Target, the DUF930 domain-containing protein from Pseudomonadota: MSRRFMMAVGLGFLLAPAASAAPLEDTLAKMSPEFRAHQVCILRGLTAVRQEPALRKADRMKTSIFRPAVVEGTKLTASGGAVRAAGHWYALSFTCDLSGDWKKATSFSFVLGREIPQGDWERLGLWR

Starting nanobody (VHH), numbered sequentially along the chain: EVQLVESGGGLVQAGGSLRLSCVASGITISDLVMAWYRQPPGNERDWVATIFYKLTAYADSVKGRFTVSRDNAKNTLYLQMNSLEPEDTATYYCWDQRNKIWGQGTLVTVSS

Backbone model:
Amino acid sequence: MSRRFMMAVGLGFLLAPAASAAPLEDTLAKMSPEFRAHQVCILRGLTAVRQEPALRKADRMKTSIFRPAVVEGTKLTASGGAVRAAGHWYALSFTCDLSGDWKKATSFSFVLGREIPQGDWERLGLWR
Amino acid sequence: EVQLVESGGGLVQAGGSLRLSCVASGITISDLVMAWYRQPPGNERDWVATIFYKLTAYADSVKGRFTVSRDNAKNTLYLQMNSLEPEDTATYYCWDQRNKIWGQGTLVTVSS
Repeated sequence: MSRRFMMAVGLGFLLAPAASAAPLEDTLAKMSPEFRAHQVCILRGLTAVRQEPALRKADRMKTSIFRPAVVEGTKLTASGGAVRAAGHWYALSFTCDLSGDWKKATSFSFVLGREIPQGDWERLGLWR
Repeated sequence: EVQLVESGGGLVQAGGSLRLSCVASGITISDLVMAWYRQPPGNERDWVATIFYKLTAYADSVKGRFTVSRDNAKNTLYLQMNSLEPEDTATYYCWDQRNKIWGQGTLVTVSS
């Protein structure tokens, strides 16, 4: 248990990691590095897109529906991604920087694109 | 050159209505996140409403009274303001989220 926990409470400290954080980190650690980069960036990307009030219901993101995302070092660049919000899909381009162990996104920036017509969803691997 | 030009502000009595317009030039707003903000006298600029395609969102203080909309053929963003209160007195601005561009603002004064 780290001394940091003791300083906060004045008791012997160590605690289990926060339950939600610990299971997610363990799962991510078992993925290949490139697959992990996509998942980490999707999770951070949904949080970032939800900061736009009109997209608060964003619930799904894809990195590579129009073009494959590119991973170079600790940067994932997606010029052909998409995000779903309130039952509609929108084109999304983004840049995601990752920590050295690829378990966390250190920055995320995005540009929303056009609504993807429902007639194109099946061809692009999108549903609902 | 990209410009956003607000209009439709003025003096109105409490309980009244106004419709604000924001005409865009140099850009097409149909695929942009567009928003309304307002700056009450002596205060910070506050978010009012946002629109993106069919998605809309409103600040709690204006829900049910204000409606954001757009007319893509006219490249124009609207804010319909109903049941106006003195607390709605502010300069109203439209905002282009992608290009980080503000309009010049239009003053709304609500008298009691």

All structures and binding outcomes here are computed predictions, not measurements.

## Variant 1

With Y to H at position 53 (CDR2) and Q to R at 97 (CDR3), predicted affinity increases. H53 keeps the packing against target Y90 and R114 but leaves E115, hydrogen-bonding to the G113 backbone instead. Q97 only grazed target E52, whereas the longer, positive R97 packs against it and forms a salt bridge. Binder D31 also picks up target G113. Either replacement could drive the gain, and both enter the current lead.

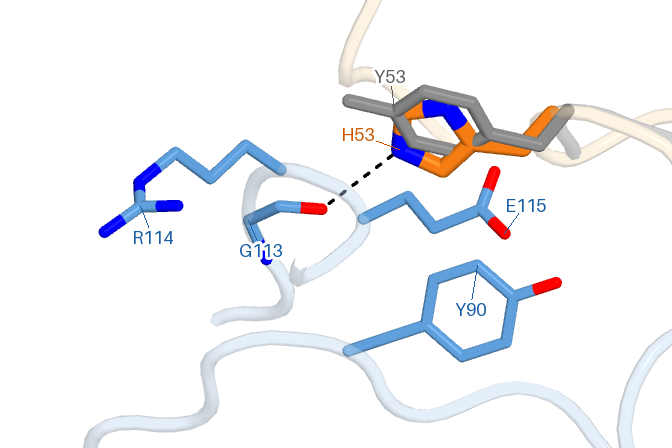
Y to H at 53 beside target Y90, G113, R114 and E115, with the old side chain gray, the new orange and the target blue. These views use one predicted model apiece and draw its polar contacts as dashes; the discussion ignores those that don't recur across predictions.

## Variant 2

Replacing F to L at position 52, T to L at 56 and R to G at 98 seems, in the model, to diminish affinity sharply. No reliable pose emerges, so only the old contacts can guide us. Binder F52 packs against target L55, Y90 and L112, while the other two hardly touch the target. I suspect the lost ring.

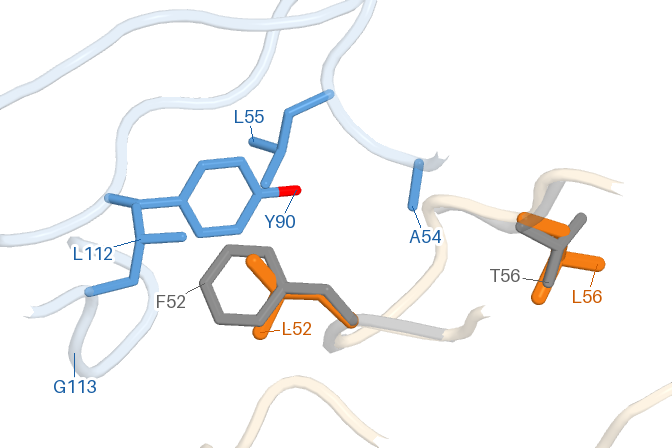
F to L at 52 and T to L at 56, overlaid near target L55, Y90 and L112.

## Variant 3

Carrying D to N at position 31 (CDR1), L to S at 55 and R to N at 97, the binder is predicted to be far weaker than the current lead. It has no dependable pose. Serine offers little to cover target A54, L55 and Y90, and neutral asparagine cannot keep the salt bridge to target E52.

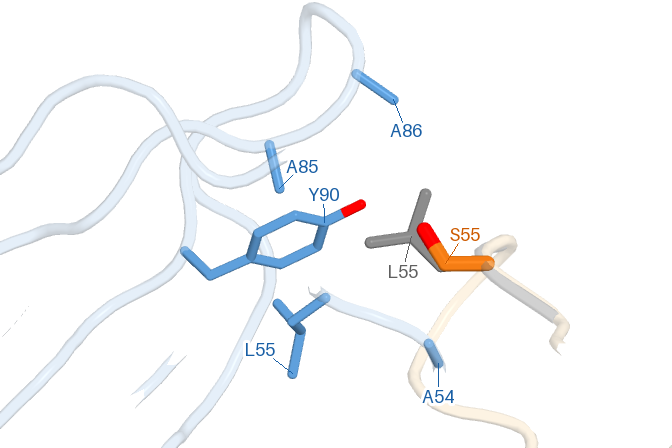
L to S at 55, overlaid near target A54, L55 and Y90.

## Variant 4

Here's my read on F to Q at position 52, H to P at 53 and T to M at 56: a large predicted loss in affinity. The pose is unresolved. Glutamine would put a polar group against a hydrophobic patch, and proline lacks the side chain to hydrogen-bond with target G113.

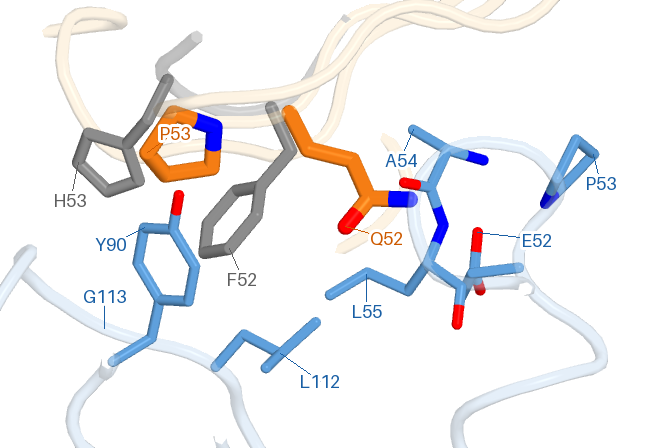
F to Q at 52 and H to P at 53, overlaid near target Y90, L112 and G113.

## Variant 5

As a result of T to E at position 50 and T to S at 56, computed affinity drops steeply. The model cannot place the binder with confidence. Binder T50 rests on target A54, where a long, charged side chain may fit badly.

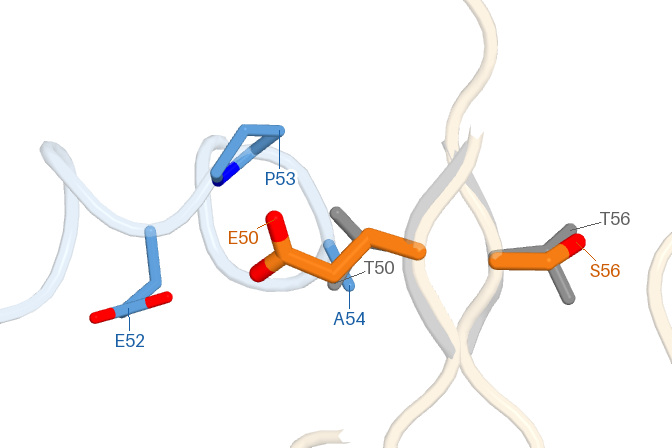
T to E at 50 and T to S at 56, overlaid near target E52, P53 and A54.

## Variant 6

Combining D to S at position 31, F to H at 52 and L to Y at 55 appears to cut predicted affinity heavily. No trustworthy pose remains. Both binder residues contacting target L55 become more polar, which may spoil the packing even though both now carry rings.

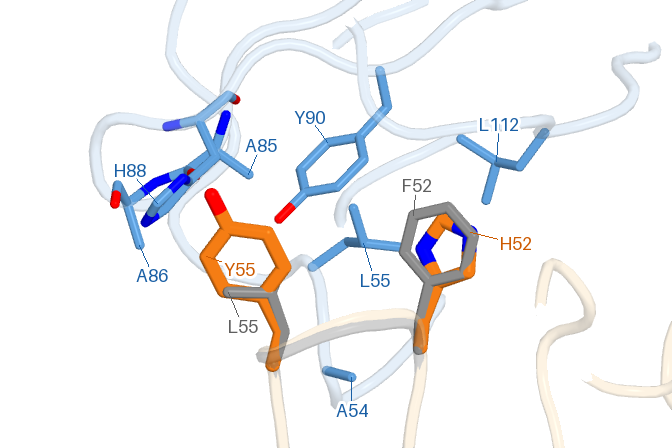
L to Y at 55 and F to H at 52, overlaid near target L55, Y90 and L112.

## Variant 7

Carrying T to D at position 50 and F to Y at 52, the binder is expected to be much weaker than the current lead. Its placement is uncertain. An acid again faces target A54, and tyrosine's hydroxyl may lack room or a partner near target L112.

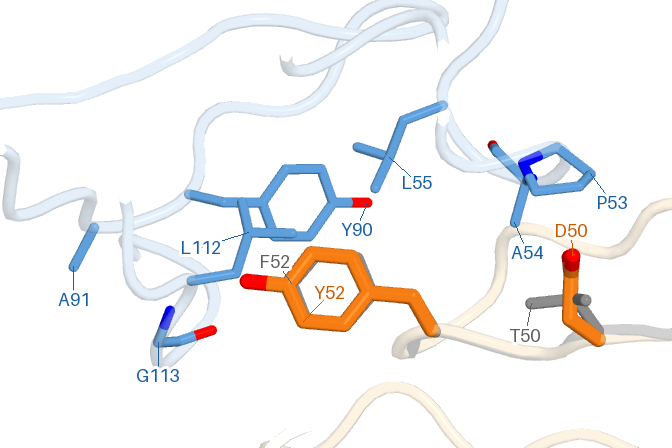
F to Y at 52 and T to D at 50, overlaid near target A54, Y90 and L112.

## Variant 8

My read on H to Q at position 53, L to Y at 55 and A to D at 57 is a major loss in modelled affinity. There is no convincing pose. Binder A57 sits against target P53, whose nonpolar ring cannot compensate a charge, and both other replacements could disturb the packing around target Y90.

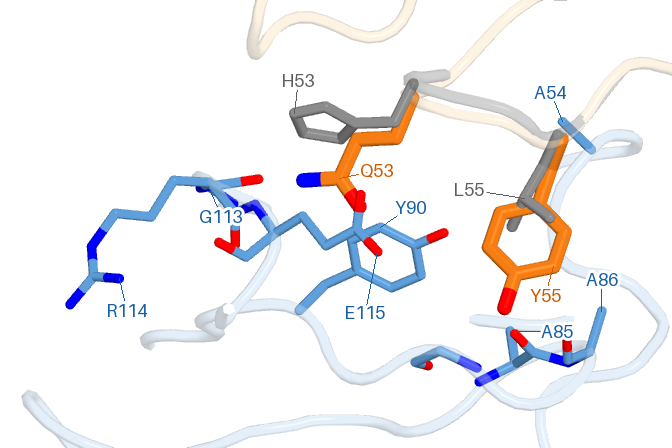
L to Y at 55 and H to Q at 53, overlaid near target A54, Y90 and R114.

## Variant 9

With D to R at position 31 and K to T at 54, predicted affinity falls a long way. The pose is undetermined. Binder D31 lies against target R114, which might repel an arginine, and threonine cannot reproduce binder K54's salt bridge to target E115.

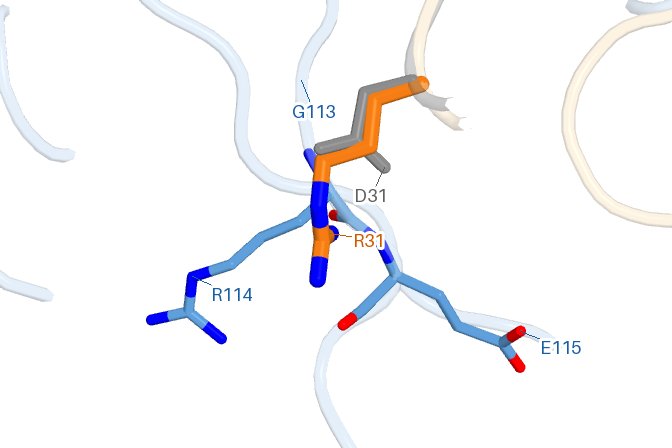
D to R at 31, overlaid near target G113, R114 and E115.

## Variant 10

Together, F to I at position 52, L to K at 55 and R to H at 97 seem to reduce computed affinity greatly. The model settles on no pose. The hydrophobic contact loses a ring and gains a charge, while mostly neutral histidine is probably a poor partner for target E52.

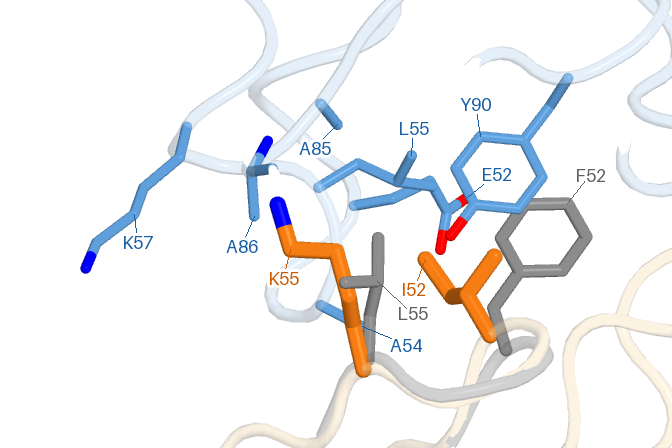
L to K at 55 and F to I at 52, overlaid near target A54, L55 and Y90.

## Variant 11

Carrying H to D at position 53 and K to D at 54, the binder is modelled as far weaker than the current lead. No pose is credible. Two acids would sit near target E115, plausibly turning attraction into repulsion, and the ring against target Y90 is gone.

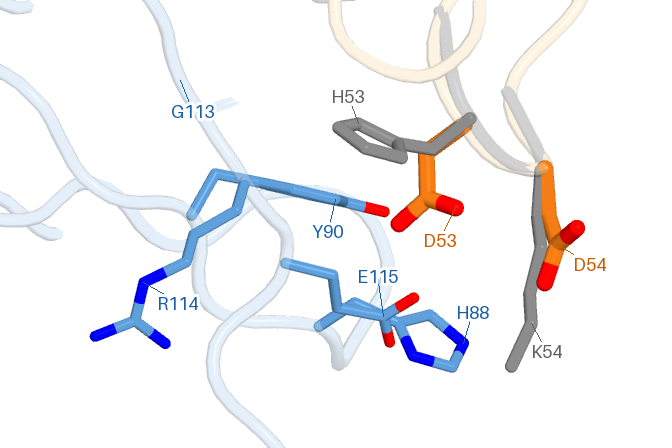
H to D at 53 and K to D at 54, overlaid near target Y90, R114 and E115.

## Variant 12

Here's my read on F to I at position 52 and K to W at 54: a steep predicted loss. The binding geometry is unreliable. Isoleucine is hydrophobic but may not fill the space of a flat ring, and tryptophan cannot pair with the charge on target E115.

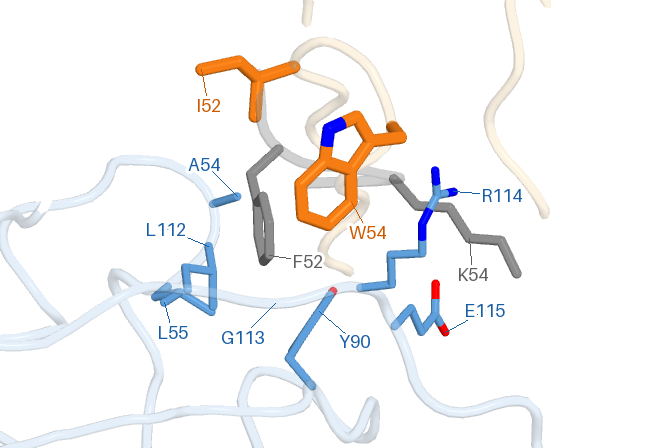
F to I at 52 and K to W at 54, with target L55, Y90, L112 and E115.

## Variant 13

As a result of D to W at position 31, V to M at 33 and F to W at 52, expected affinity decreases sharply. The predicted pose cannot be trusted. All three side chains grow, so crowding along target L112 to R114 is a reasonable guess.

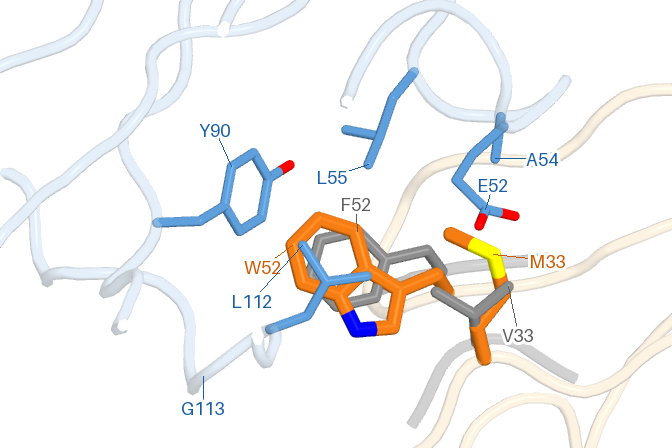
F to W at 52 and V to M at 33, with target E52, Y90 and L112.

## Variant 14

The set of F to M at position 52, H to L at 53 and L to E at 55 seems to diminish predicted affinity severely. No clear pose results. Every binder residue packing on target Y90 changes, removing two rings and adding an acid where nonpolar contact is likely needed.

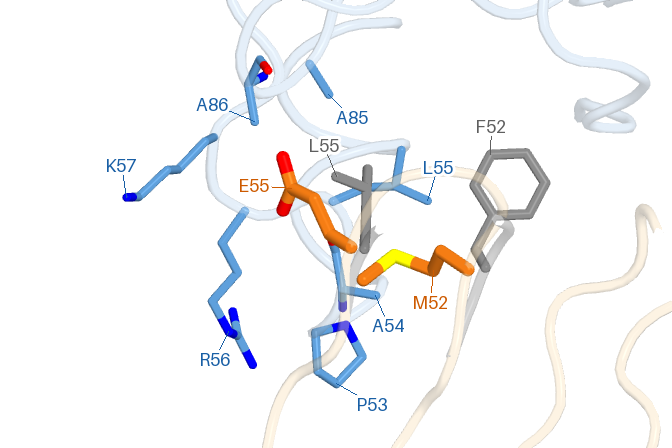
F to M at 52 and L to E at 55, overlaid near target A54, L55 and A85.

## Variant 15

Carrying H to R at position 53 and A to D at 57, the binder is predicted to be much weaker than the current lead. Its position is in doubt. Arginine might be repelled by target R114, and aspartate again confronts target P53.

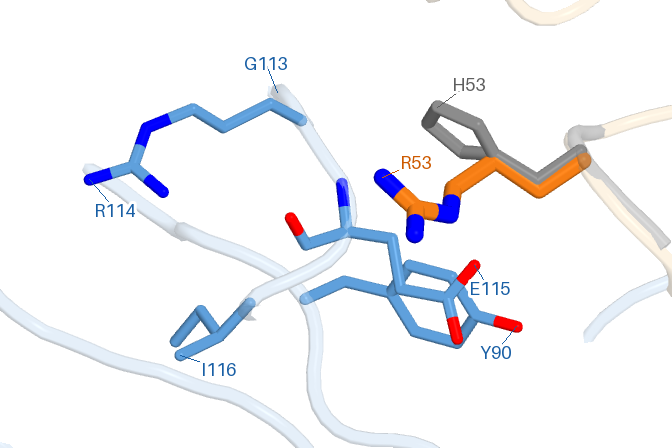
H to R at 53, overlaid near target Y90, R114 and E115.

## Variant 16

My read on D to L at position 31 and L to Y at 55 is a large computed loss. The model finds no firm pose. Leucine removes the negative charge beside target R114, and tyrosine may be too bulky between target A54 and Y90.

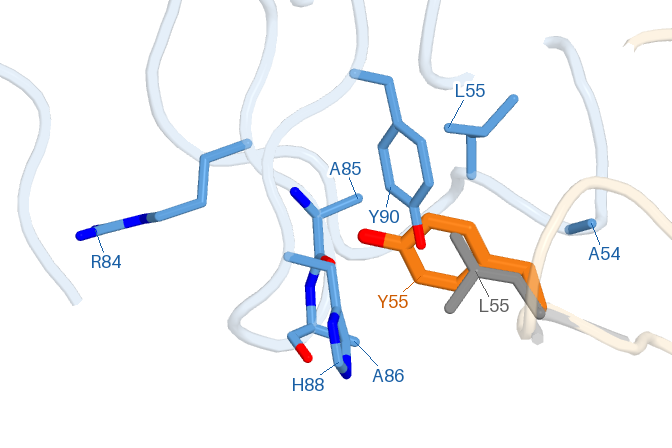
L to Y at 55, overlaid near target A54, A85 and Y90.

## Variant 17

With D to S at position 31 and R to E at 98, predicted affinity decreases greatly. Here there is a pose, though it shifts. S31 keeps target G113 but loses R114, and E98 only brushes target F110, V111 and L112. Binder K54 loses its salt bridge, and binder L55 leaves target L55. The added distance from target R114 may matter, but the two replacements cannot be separated.

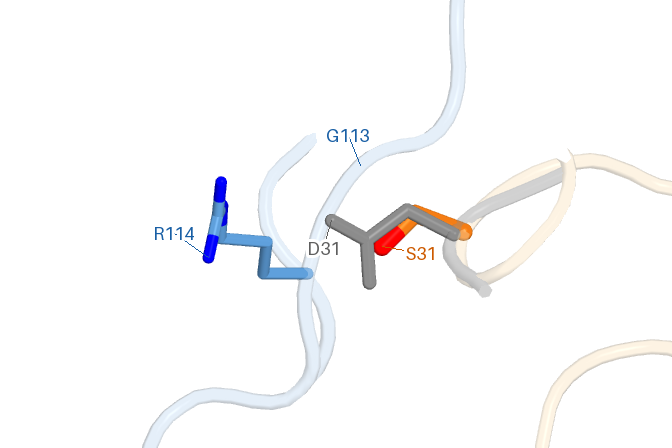
D to S at 31, with target G113 and R114.

## Variant 18

Pairing V to I at position 33 with T to P at 56 seems to enhance predicted affinity. V33 only skimmed target E52 and L112; with one more carbon, I33 packs against both. P56 makes no consistent contact, though it might stiffen CDR2.

The gain comes despite losing binder T50's packing on target A54, binder L55's on target L55, and the K54 salt bridge to target E115. Those contacts therefore look dispensable, and probably do not alone explain earlier losses. Both replacements join the current lead.

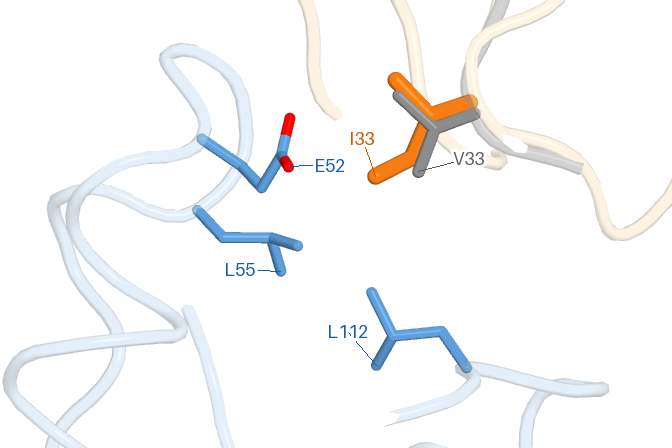
V to I at 33, with target E52, L55 and L112.

## Variant 19

Carrying T to S at position 50, L to I at 55 and R to S at 98, the binder is predicted to be stronger than the current lead. I55 keeps target A54 and Y90 and adds A85 and A86, so its branching may suit this surface better. S50, like threonine, just grazes target P53 and A54. S98 gives up arginine's hydrogen bond to the target L112 backbone. The wider packing is my likeliest explanation, though it is not isolated. All three are kept.

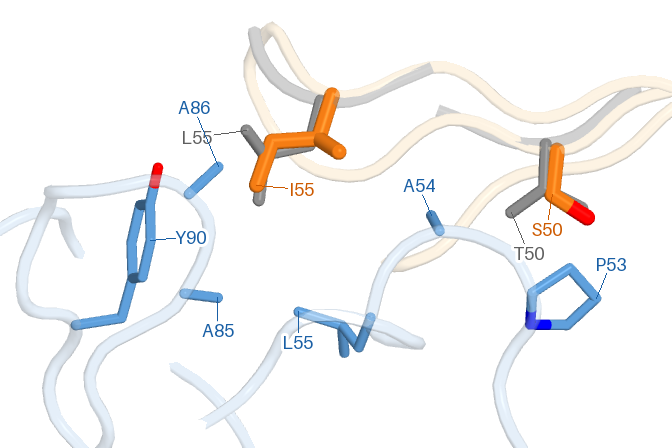
L to I at 55 and T to S at 50, with target A54, A85, A86 and Y90.

## What the target wants

Variant 19 is the best overall, with a confidently modelled interface and far better predicted binding than the start.

Final sequence: EVQLVESGGGLVQAGGSLRLSCVASGITISDLIMAWYRQPPGNERDWVASIFHKIPAYADSVKGRFTVSRDNAKNTLYLQMNSLEPEDTATYYCWDRSNKIWGQGTLVTVSS

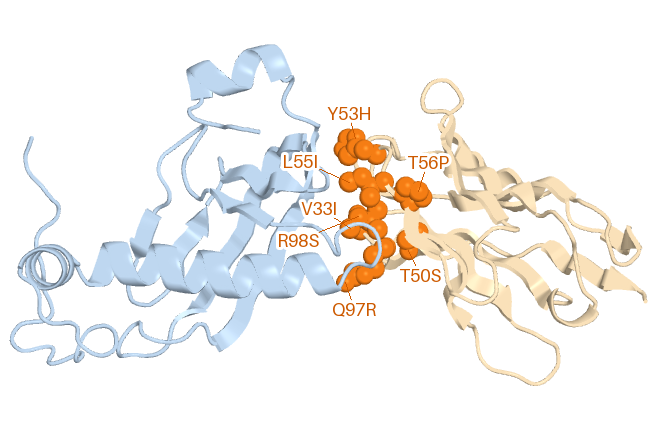
The whole final complex, with the target pale blue, the binder pale orange and side chains differing from the start as orange spheres.

The predictions favor a closely fitted hydrophobic center: binder F52 against target L55, Y90 and L112, a branched aliphatic I55 over target A54, A85, A86 and Y90, and I33 against target E52 and L112. Binder W47 in the framework and the small A57 cover target P53.

Around that center, they favor binder D31 beside target R114, an H53 ring that packs on target Y90 and R114 and hydrogen-bonds to the G113 backbone, and a positive R97 for target E52. Binder positions 56 and 98 need no steady contact.

They disfavor replacing binder F52, putting polar or aromatic residues at 55, placing acids at 50 or 57, and removing the acid at 31. Every variant changed several positions, so these preferences are inferred from combinations.